# Redesigning a minibinder for an Mss4-like protein

The target is an Mss4-like protein from Agaricineae.

Target sequence: MRKALISQPTEPDVEVRDGHHDVPAGIFEALKRRRAAPASKLVSDFEGGVSDLIQSADEASGTSRNKHDLLCPRAKCGSLILRAGVGKWVERASVQMEPLGTQSPDLAALPTPPETAQWWLITPSPMEFENVGFTRPVQSLTELGRKIKLLTCAECDLGPLGWSQEGGTEFWLACSRVAYRS

Starting binder: MSKEEKEKLREMMKFVIYTFYKYLDENDEALEKLAKKFGISDEDLDKLYTEIQRAVHREIRKFFEELAQ

Folding the sequences together gives this model.
């Protein structure tokens, strides 16, 4: 394999001579923001709460779909997680997604099981997502007797955004743990 | 490229990415056994797994975005 101190010795001196005069300062910032995080809100920013996030796509079925694209909630990321209309709104028991006694500081706290939480359900396949990654099955976390895998942002690795049972075809995102495109 | 052609490429991209994820998932137990054989901890395996997924996802997405311009 390799070895050494991988992190440093790239070609440092040869390529950079004088960048300031050749390129206006704002261009590098614009290039770094080529896919700048889109305007977005968290569920707590909506006065109507979840009702502002649901569209009634099918009166006959009563199925409530996400009205907005779902984005990574990390402000400087904003990667597209799920397109509008793909998720199904479901209110069901919360699921423990953090290891015992821990809480992700960058994500909203969830109610303690069996208290209810609000979810976007995605089925039948992870191909419905745009940019979601998965953990290995977590040894200490189960739902209905099966280990769960946690969903993360595939771009910046922020998580847990949601969960799925090992071997399952249902993928759950917490409504409070994604952002909503404005 | 037309809007319709770009959407077809995006669907192919998602298929490739999530077929890779499915392969990793189906072989998680075998990967765990191999890690134990080589003395790699579960914590290091979890990190490696996640980092590899993210790296592969990004490179496949970059490839397809360049095809679509």
């Amino acid at each position: 394999m390799r070895k050494a101190l991988i992190s440093q010795p790239t070609e440092p001196d040869v390529e950079v001579r004088d960048g300031h005069h050749d390129v206006p300062a704002g261009i590098f910032e614009a290039l770094k923001r080529r896919r700048a995080a889109p305007a977005s809100k968290l569920v707590s920013d909506f006065e109507g709460g979840v009702s502002d996030l649901i569209q009634s796509a099918d009166e006959a079925s009563g199925t409530s779909r996400n009205k907005h694209d779902l984005l990574c909630p990390r402000a400087k990321c904003g990667s597209l997680i799920l397109r509008a209309g793909v998720g199904k709104w479901v209110e069901r028991a919360s699921v423990q997604m953090e290891p015992l006694g821990t809480q992700s500081p960058d994500l909203a706290a969830l109610p303690t099981p069996p208290e209810t939480a609000q979810w976007w359900l995605i089925t039948p396949s992870p191909m419905e997502f745009e940019n979601v990654g998965f953990t290995r099955p977590v040894q200490s976390l189960t739902e209905l007797g099966r280990k769960i895998k946690l969903l993360t942002c595939a771009e910046c690795d922020l998580g847990p955004l949601g969960w799925s049972q090992e071997g399952g075809t249902e993928f759950w995102l917490a409504c409070s743990r994604v952002a909503y495109r404005s | 490229m037309s809007k319709e052609e770009k959407e077809k490429l995006r669907e192919m991209m998602k298929f490739v990415i999530y077929t890779f994820y499915k392969y990793l998932d189906e072989n998680d137990e075998a990967l765990e056994k191999l890690a134990k054989k080589f003395g790699i901890s579960d914590e290091d395996l979890d990190k490696l797994y996640t980092e590899i997924q993210r790296a592969v996802h990004r490179e496949i997405r970059k490839f397809f975005e360049e095809l679509a311009q």

Every structure and binding effect here is computed rather than measured.

## F63→Y

The binder's F63, on helix 2, has no steady contact with the target. Is binding stronger or weaker with F63→Y?

Prediction: Stronger, so this variant becomes the current lead.

Y63 makes no steady contact either. The binder's Y18 now packs against the target's F129, but the contacts don't reveal how the replacement helps.

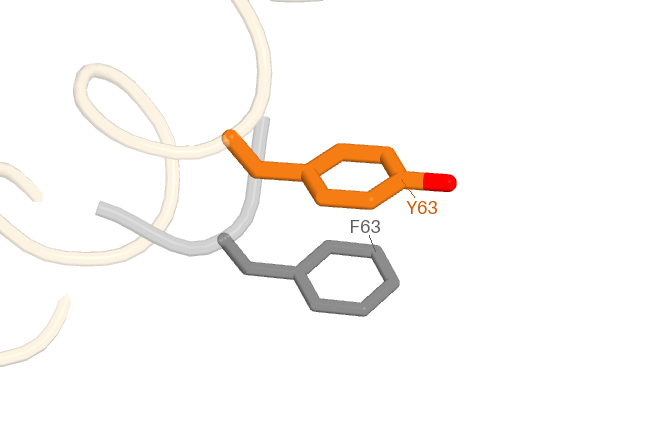
F63→Y, with no target residue close enough to draw; close-ups show old side chains in gray, new ones in orange and target residues in blue. Dashes in these pictures mark polar contacts in a single prediction; the text goes by what most predictions agree on, which may be fewer bonds.

## D28→N + K62→E

On helix 1, D28 forms a salt bridge with the target's R136, while K62 on helix 2 has no steady partner. Would you expect these replacements to loosen the binder's hold?

Prediction: No, they tighten it, and both carry forward.

N28 hydrogen-bonds to R136, and the binder's E32 now packs against that arginine. E62 stays off the interface. A neutral partner may suffice where other binder acids already surround R136, though either replacement could explain the gain.

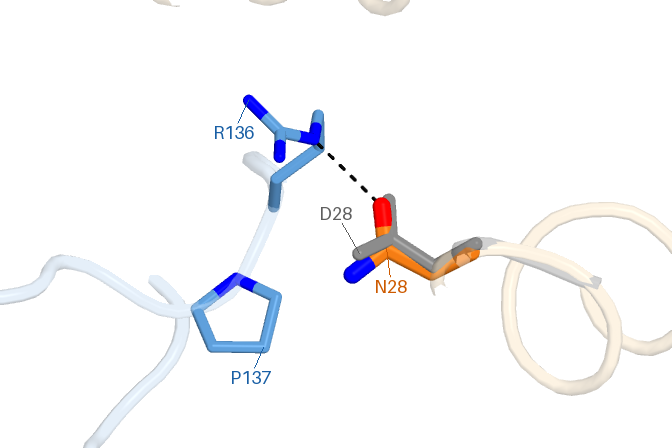
D28→N beside the target's R136 and P137.

## E7→D + R10→L

Early in helix 1, E7 pairs with the target's R83. R10 lies against that same arginine, despite their like charges, and pairs with the target's E130. What's the verdict on changing both?

Prediction: Neutral, so the current lead stays.

D7 loses its salt bridge and L10 only grazes the target. These links may contribute little, or relief from repulsion may offset their loss.

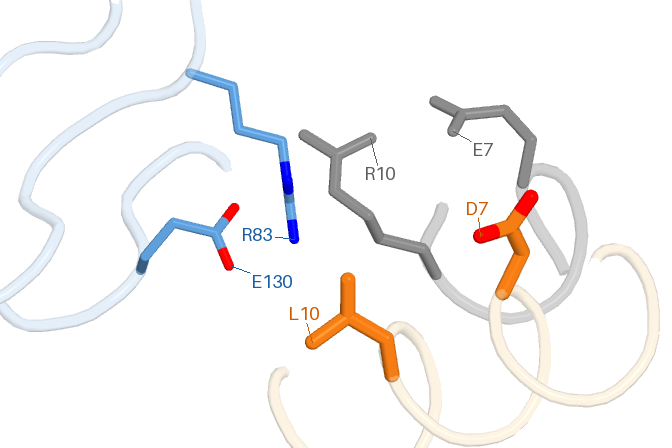
E7→D + R10→L near the target's R83 and E130.

## D25→E + D42→E + T50→M

D25 on helix 1 pairs with the target's K149. On helix 2, D42 pairs with the target's R136 and T50 rests against its T135. Do these replacements strengthen the hold?

Prediction: Yes, and all three enter the current lead.

Both salt bridges survive. The longer E25 also packs against K149 and hydrogen-bonds to the target's G167 backbone, while M50 spreads across F134, T135 and T152. Extra reach plausibly improves the fit, though no replacement can claim sole credit.

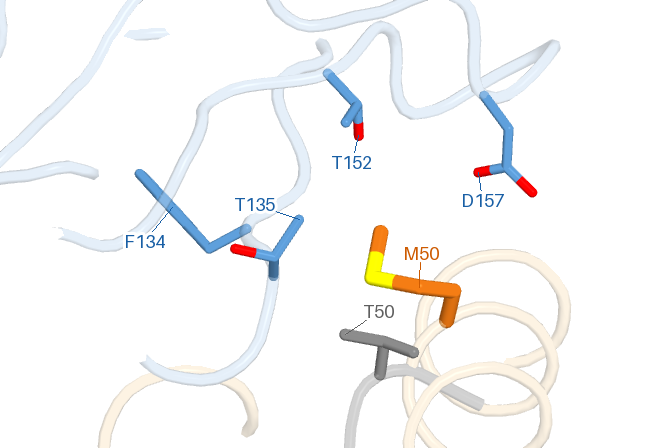
T50→M with the target's F134, T135, T152 and D157.

## E25→Y + R61→E

E25 engages the target's K149 and G167. R61, on helix 2, hydrogen-bonds to the target's N131 and pairs with E155. Would the binder bind better or worse with both replaced?

Prediction: Far worse.

The binder shifts. Y25 nestles among the target's P126, F134, K149 and F171, but E61 loses the arginine's links, and the binder's E7, R10 and K14 lose polar contacts. Placing an acid near the target's E130 and E155 may add repulsion.

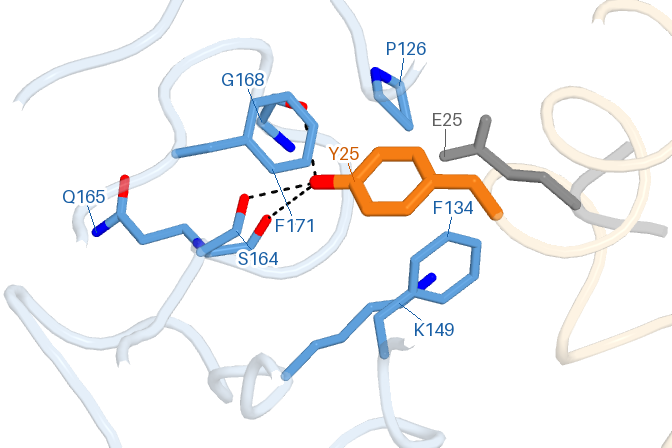
E25→Y, with the old binder overlaid on the new pose, near the target's P126, F134, K149 and F171.

## K14→Y

K14, on helix 1, forms a salt bridge with the target's E130 and hydrogen-bonds to the M127 backbone. Does tyrosine make binding stronger or weaker?

Prediction: Weaker.

Y14 packs against E130 and hydrogen-bonds to it, but both the charge pairing and the M127 bond disappear. This acidic loop probably prefers a positive partner.

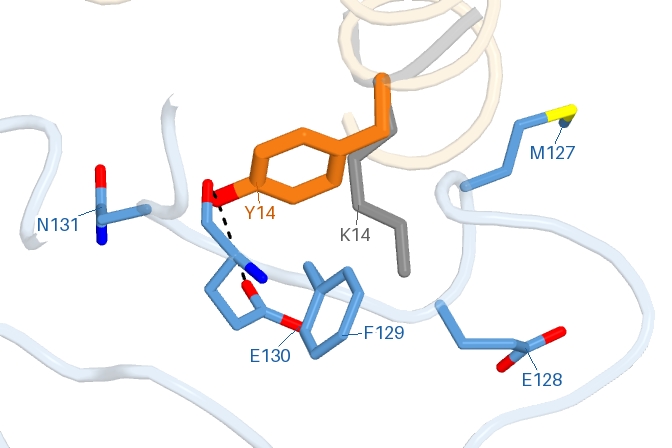
K14→Y along the target's M127 to N131.

## Y18→W + Y21→W + E42→R

On helix 1, Y18 packs against the target's P126, M127, F129 and F134 and hydrogen-bonds to the V132 backbone. Y21 covers G133 and F134, and E42 pairs with R136. Would you expect this variant to loosen the hold?

Prediction: Yes, drastically.

The binder has no reliable modelled position, so its contacts can't be read. The tryptophans may be too bulky, and R42 may repel the target's R136.

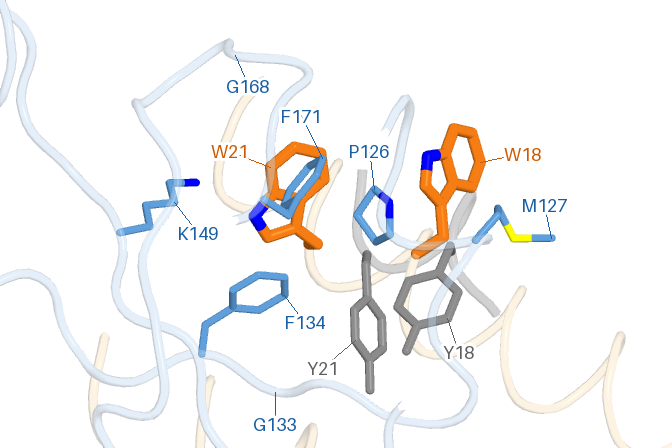
Y18→W + Y21→W near the target's P126, M127, G133 and F134.

## E7→A + E25→F

E7 pairs with the target's R83, and E25 engages K149 and G167. What's the verdict on two nonpolar replacements?

Prediction: Detrimental.

A7 has no steady contact. F25 trades its polar links for packing on the target's F134, while the binder's Y18 loses its contacts with F134 and V132. Since the E7 salt bridge seemed expendable earlier, position 25 is the likelier cause.

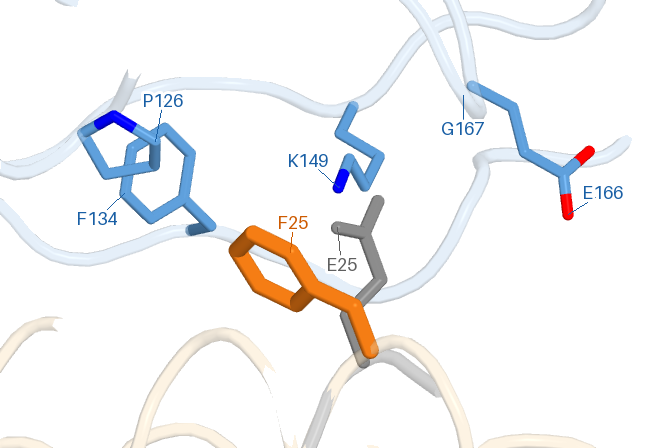
E25→F near the target's F134, K149 and G167.

## M50→F + R61→K

M50 lies across the target's F134, T135 and T152, while R61 links to N131 and E155. Do these replacements strengthen the hold?

Prediction: No, binding gets weaker.

F50 touches T135, T152 and D157 but leaves F134. K61 keeps the N131 bond without the salt bridge. A rigid ring may fit less well than flexible methionine, though the two effects aren't separated.

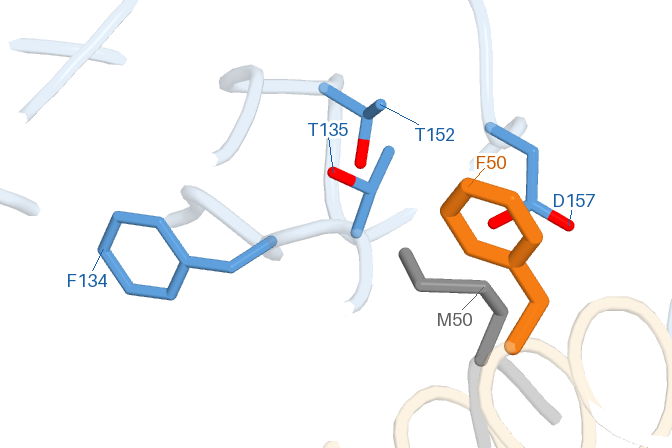
M50→F with the target's F134, T135, T152 and D157.

## E32→Y + R61→Y

E32, on helix 1, packs and pairs with the target's R136, and R61 engages N131 and E155. Would the binder do better or worse with tyrosines here?

Prediction: Worse.

Y32 only brushes R136, and Y61 only brushes N131. The rings apparently offer too little packing to repay the lost salt bridges.

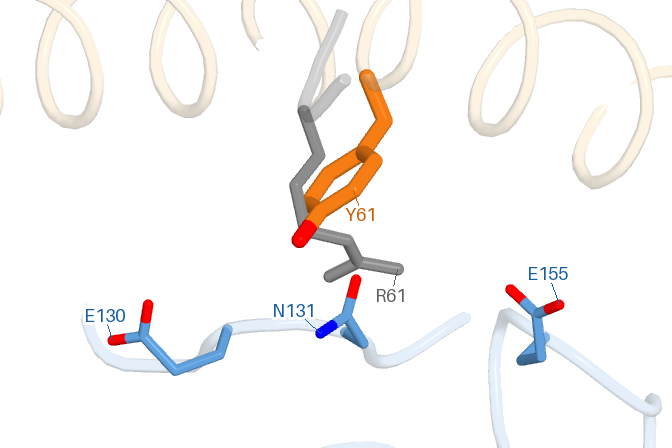
R61→Y near the target's E130, N131 and E155.

## H57→P

H57, within helix 2, hydrogen-bonds to the target's N131 and the E130 backbone, and packs against N131 and A154. Is binding stronger or weaker with proline?

Prediction: Much weaker.

P57 makes no steady contact, and the binder's E7, K14 and F15 lose contacts too. Proline cannot donate hydrogen bonds and tends to kink helices, which could explain the damage spreading.

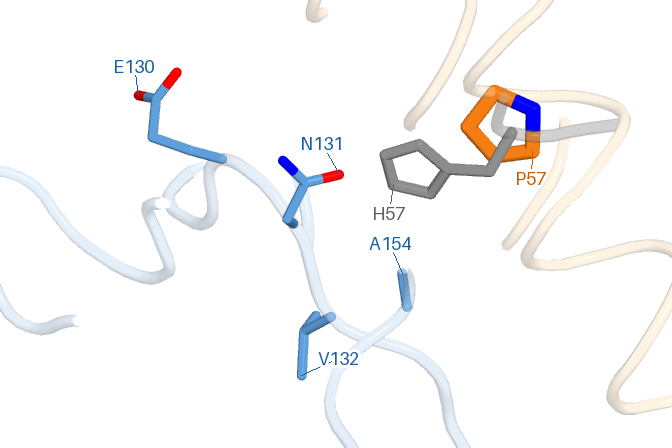
H57→P near the target's E130, N131 and A154.

## E25→D + M50→N + H57→N

E25 reaches the target's K149 and G167, M50 covers F134, T135 and T152, and H57 engages E130, N131 and A154. Would you expect these smaller residues to loosen the hold?

Prediction: Yes, it loosens.

D25 keeps only its salt bridge, and N50 scarcely reaches the target. N57 retains N131 and A154 but loses E130. The shorter side chains probably leave the interface less filled.

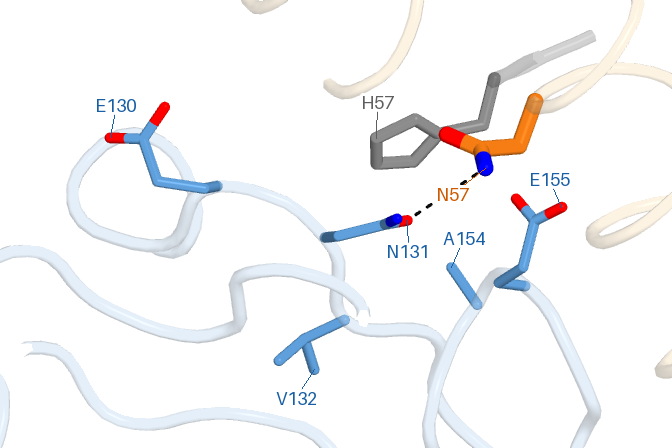
H57→N near the target's E130, N131 and A154.

## Y18→Q + M50→Q

Y18 sits among the target's P126, M127, F129 and F134, and M50 also touches F134. What's the verdict on glutamine at both?

Prediction: Highly detrimental.

Q18 keeps only P126 and M127, and Q50 only T135. Both abandon F134, suggesting that polar amides are poor cover for this hydrophobic surface.

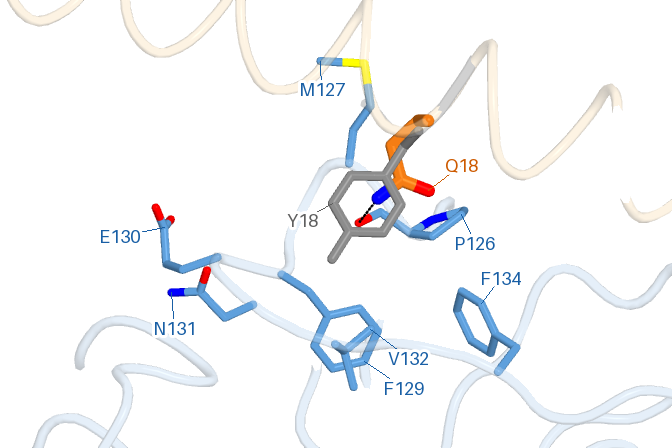
Y18→Q near the target's P126, M127, F129 and F134.

## Y18→F + R61→H

Besides its packing, Y18 hydrogen-bonds to the target's V132 backbone. R61 links to N131 and E155. Do these replacements strengthen the hold?

Prediction: No, binding stays roughly where it was, and the current lead stands.

F18 packs against P126, M127 and V132, while H61 just skims E130. The binder's H57 swaps its N131 hydrogen bond for one to E155, perhaps compensating. The tyrosine hydroxyl and the R61 salt bridge both appear dispensable in this combination.

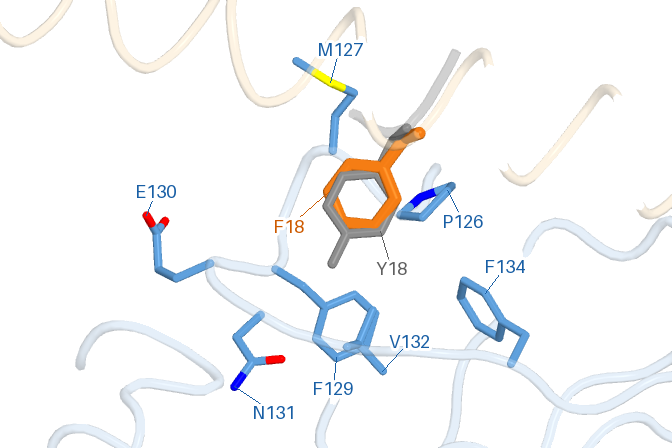
Y18→F near the target's P126, M127, V132 and F134.

## Y18→R + N28→V + R61→Q

Y18 occupies the target's hydrophobic patch, N28 hydrogen-bonds to R136, and R61 engages N131 and E155. Would this variant bind better or worse?

Prediction: Far worse.

R18 packs only against M127, V28 and Q61 make glancing contact, and the binder's F15 and Y21 lose packing. Putting a charge where the ring sat is a likely contributor, although it isn't tested alone.

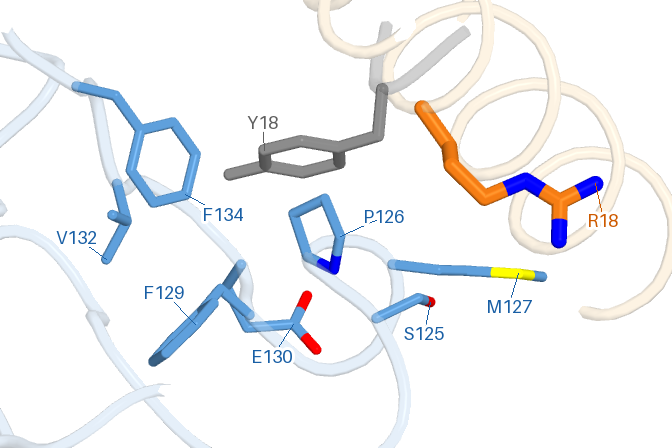
Y18→R near the target's P126, M127, F129 and F134.

## E7→Y + E25→Y

E7 and E25 form salt bridges with the target's R83 and K149, respectively. Do tyrosines make binding stronger or weaker?

Prediction: Weaker.

Y7 hardly meets R83. Y25 packs against K149 and E166 and keeps the G167 bond, but cannot pair charges, and the binder's Y18 loses F134. Position 25 again seems better served by glutamate.

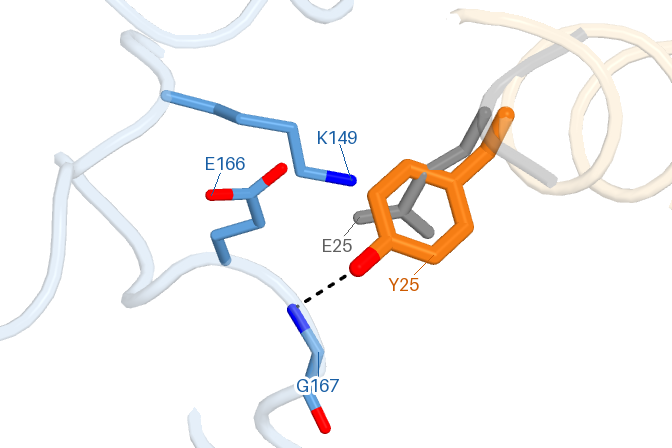
E25→Y near the target's K149, E166 and G167.

## What this target wants

The best design carries D25→E + N28 in place of D28, along with D42→E + T50→M + K62→E + F63→Y, and is predicted to bind far better than the starting binder.

Final binder: MSKEEKEKLREMMKFVIYTFYKYLEENNEALEKLAKKFGISEEDLDKLYMEIQRAVHREIREYFEELAQ

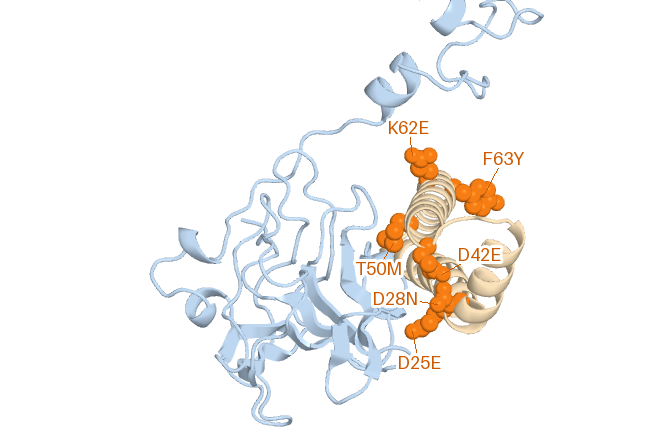
The final complex, with the target in pale blue, the binder in pale orange and changed side chains as orange spheres.

The predictions favor hydrophobic cover for the target's surface around P126, M127 and F134: tyrosine or phenylalanine at binder position 18, with Y21 alongside and flexible methionine at 50.

Around that patch, they favor matched polar partners. The binder's K14 meets E130, E25 reaches K149 and G167, and H57 fits against N131 and A154. Its N28, E32, E42 and D46 surround the target's R136. Positions 7 and 10 look more forgiving, and 61 accepts histidine alongside F18.

Avoid proline at 57 and tyrosine at 14. On the less direct evidence of combined replacements, also avoid polar or charged residues at 18, rings at 25 or 50, tryptophans at 18 and 21, and charge reversals at 42 or 61.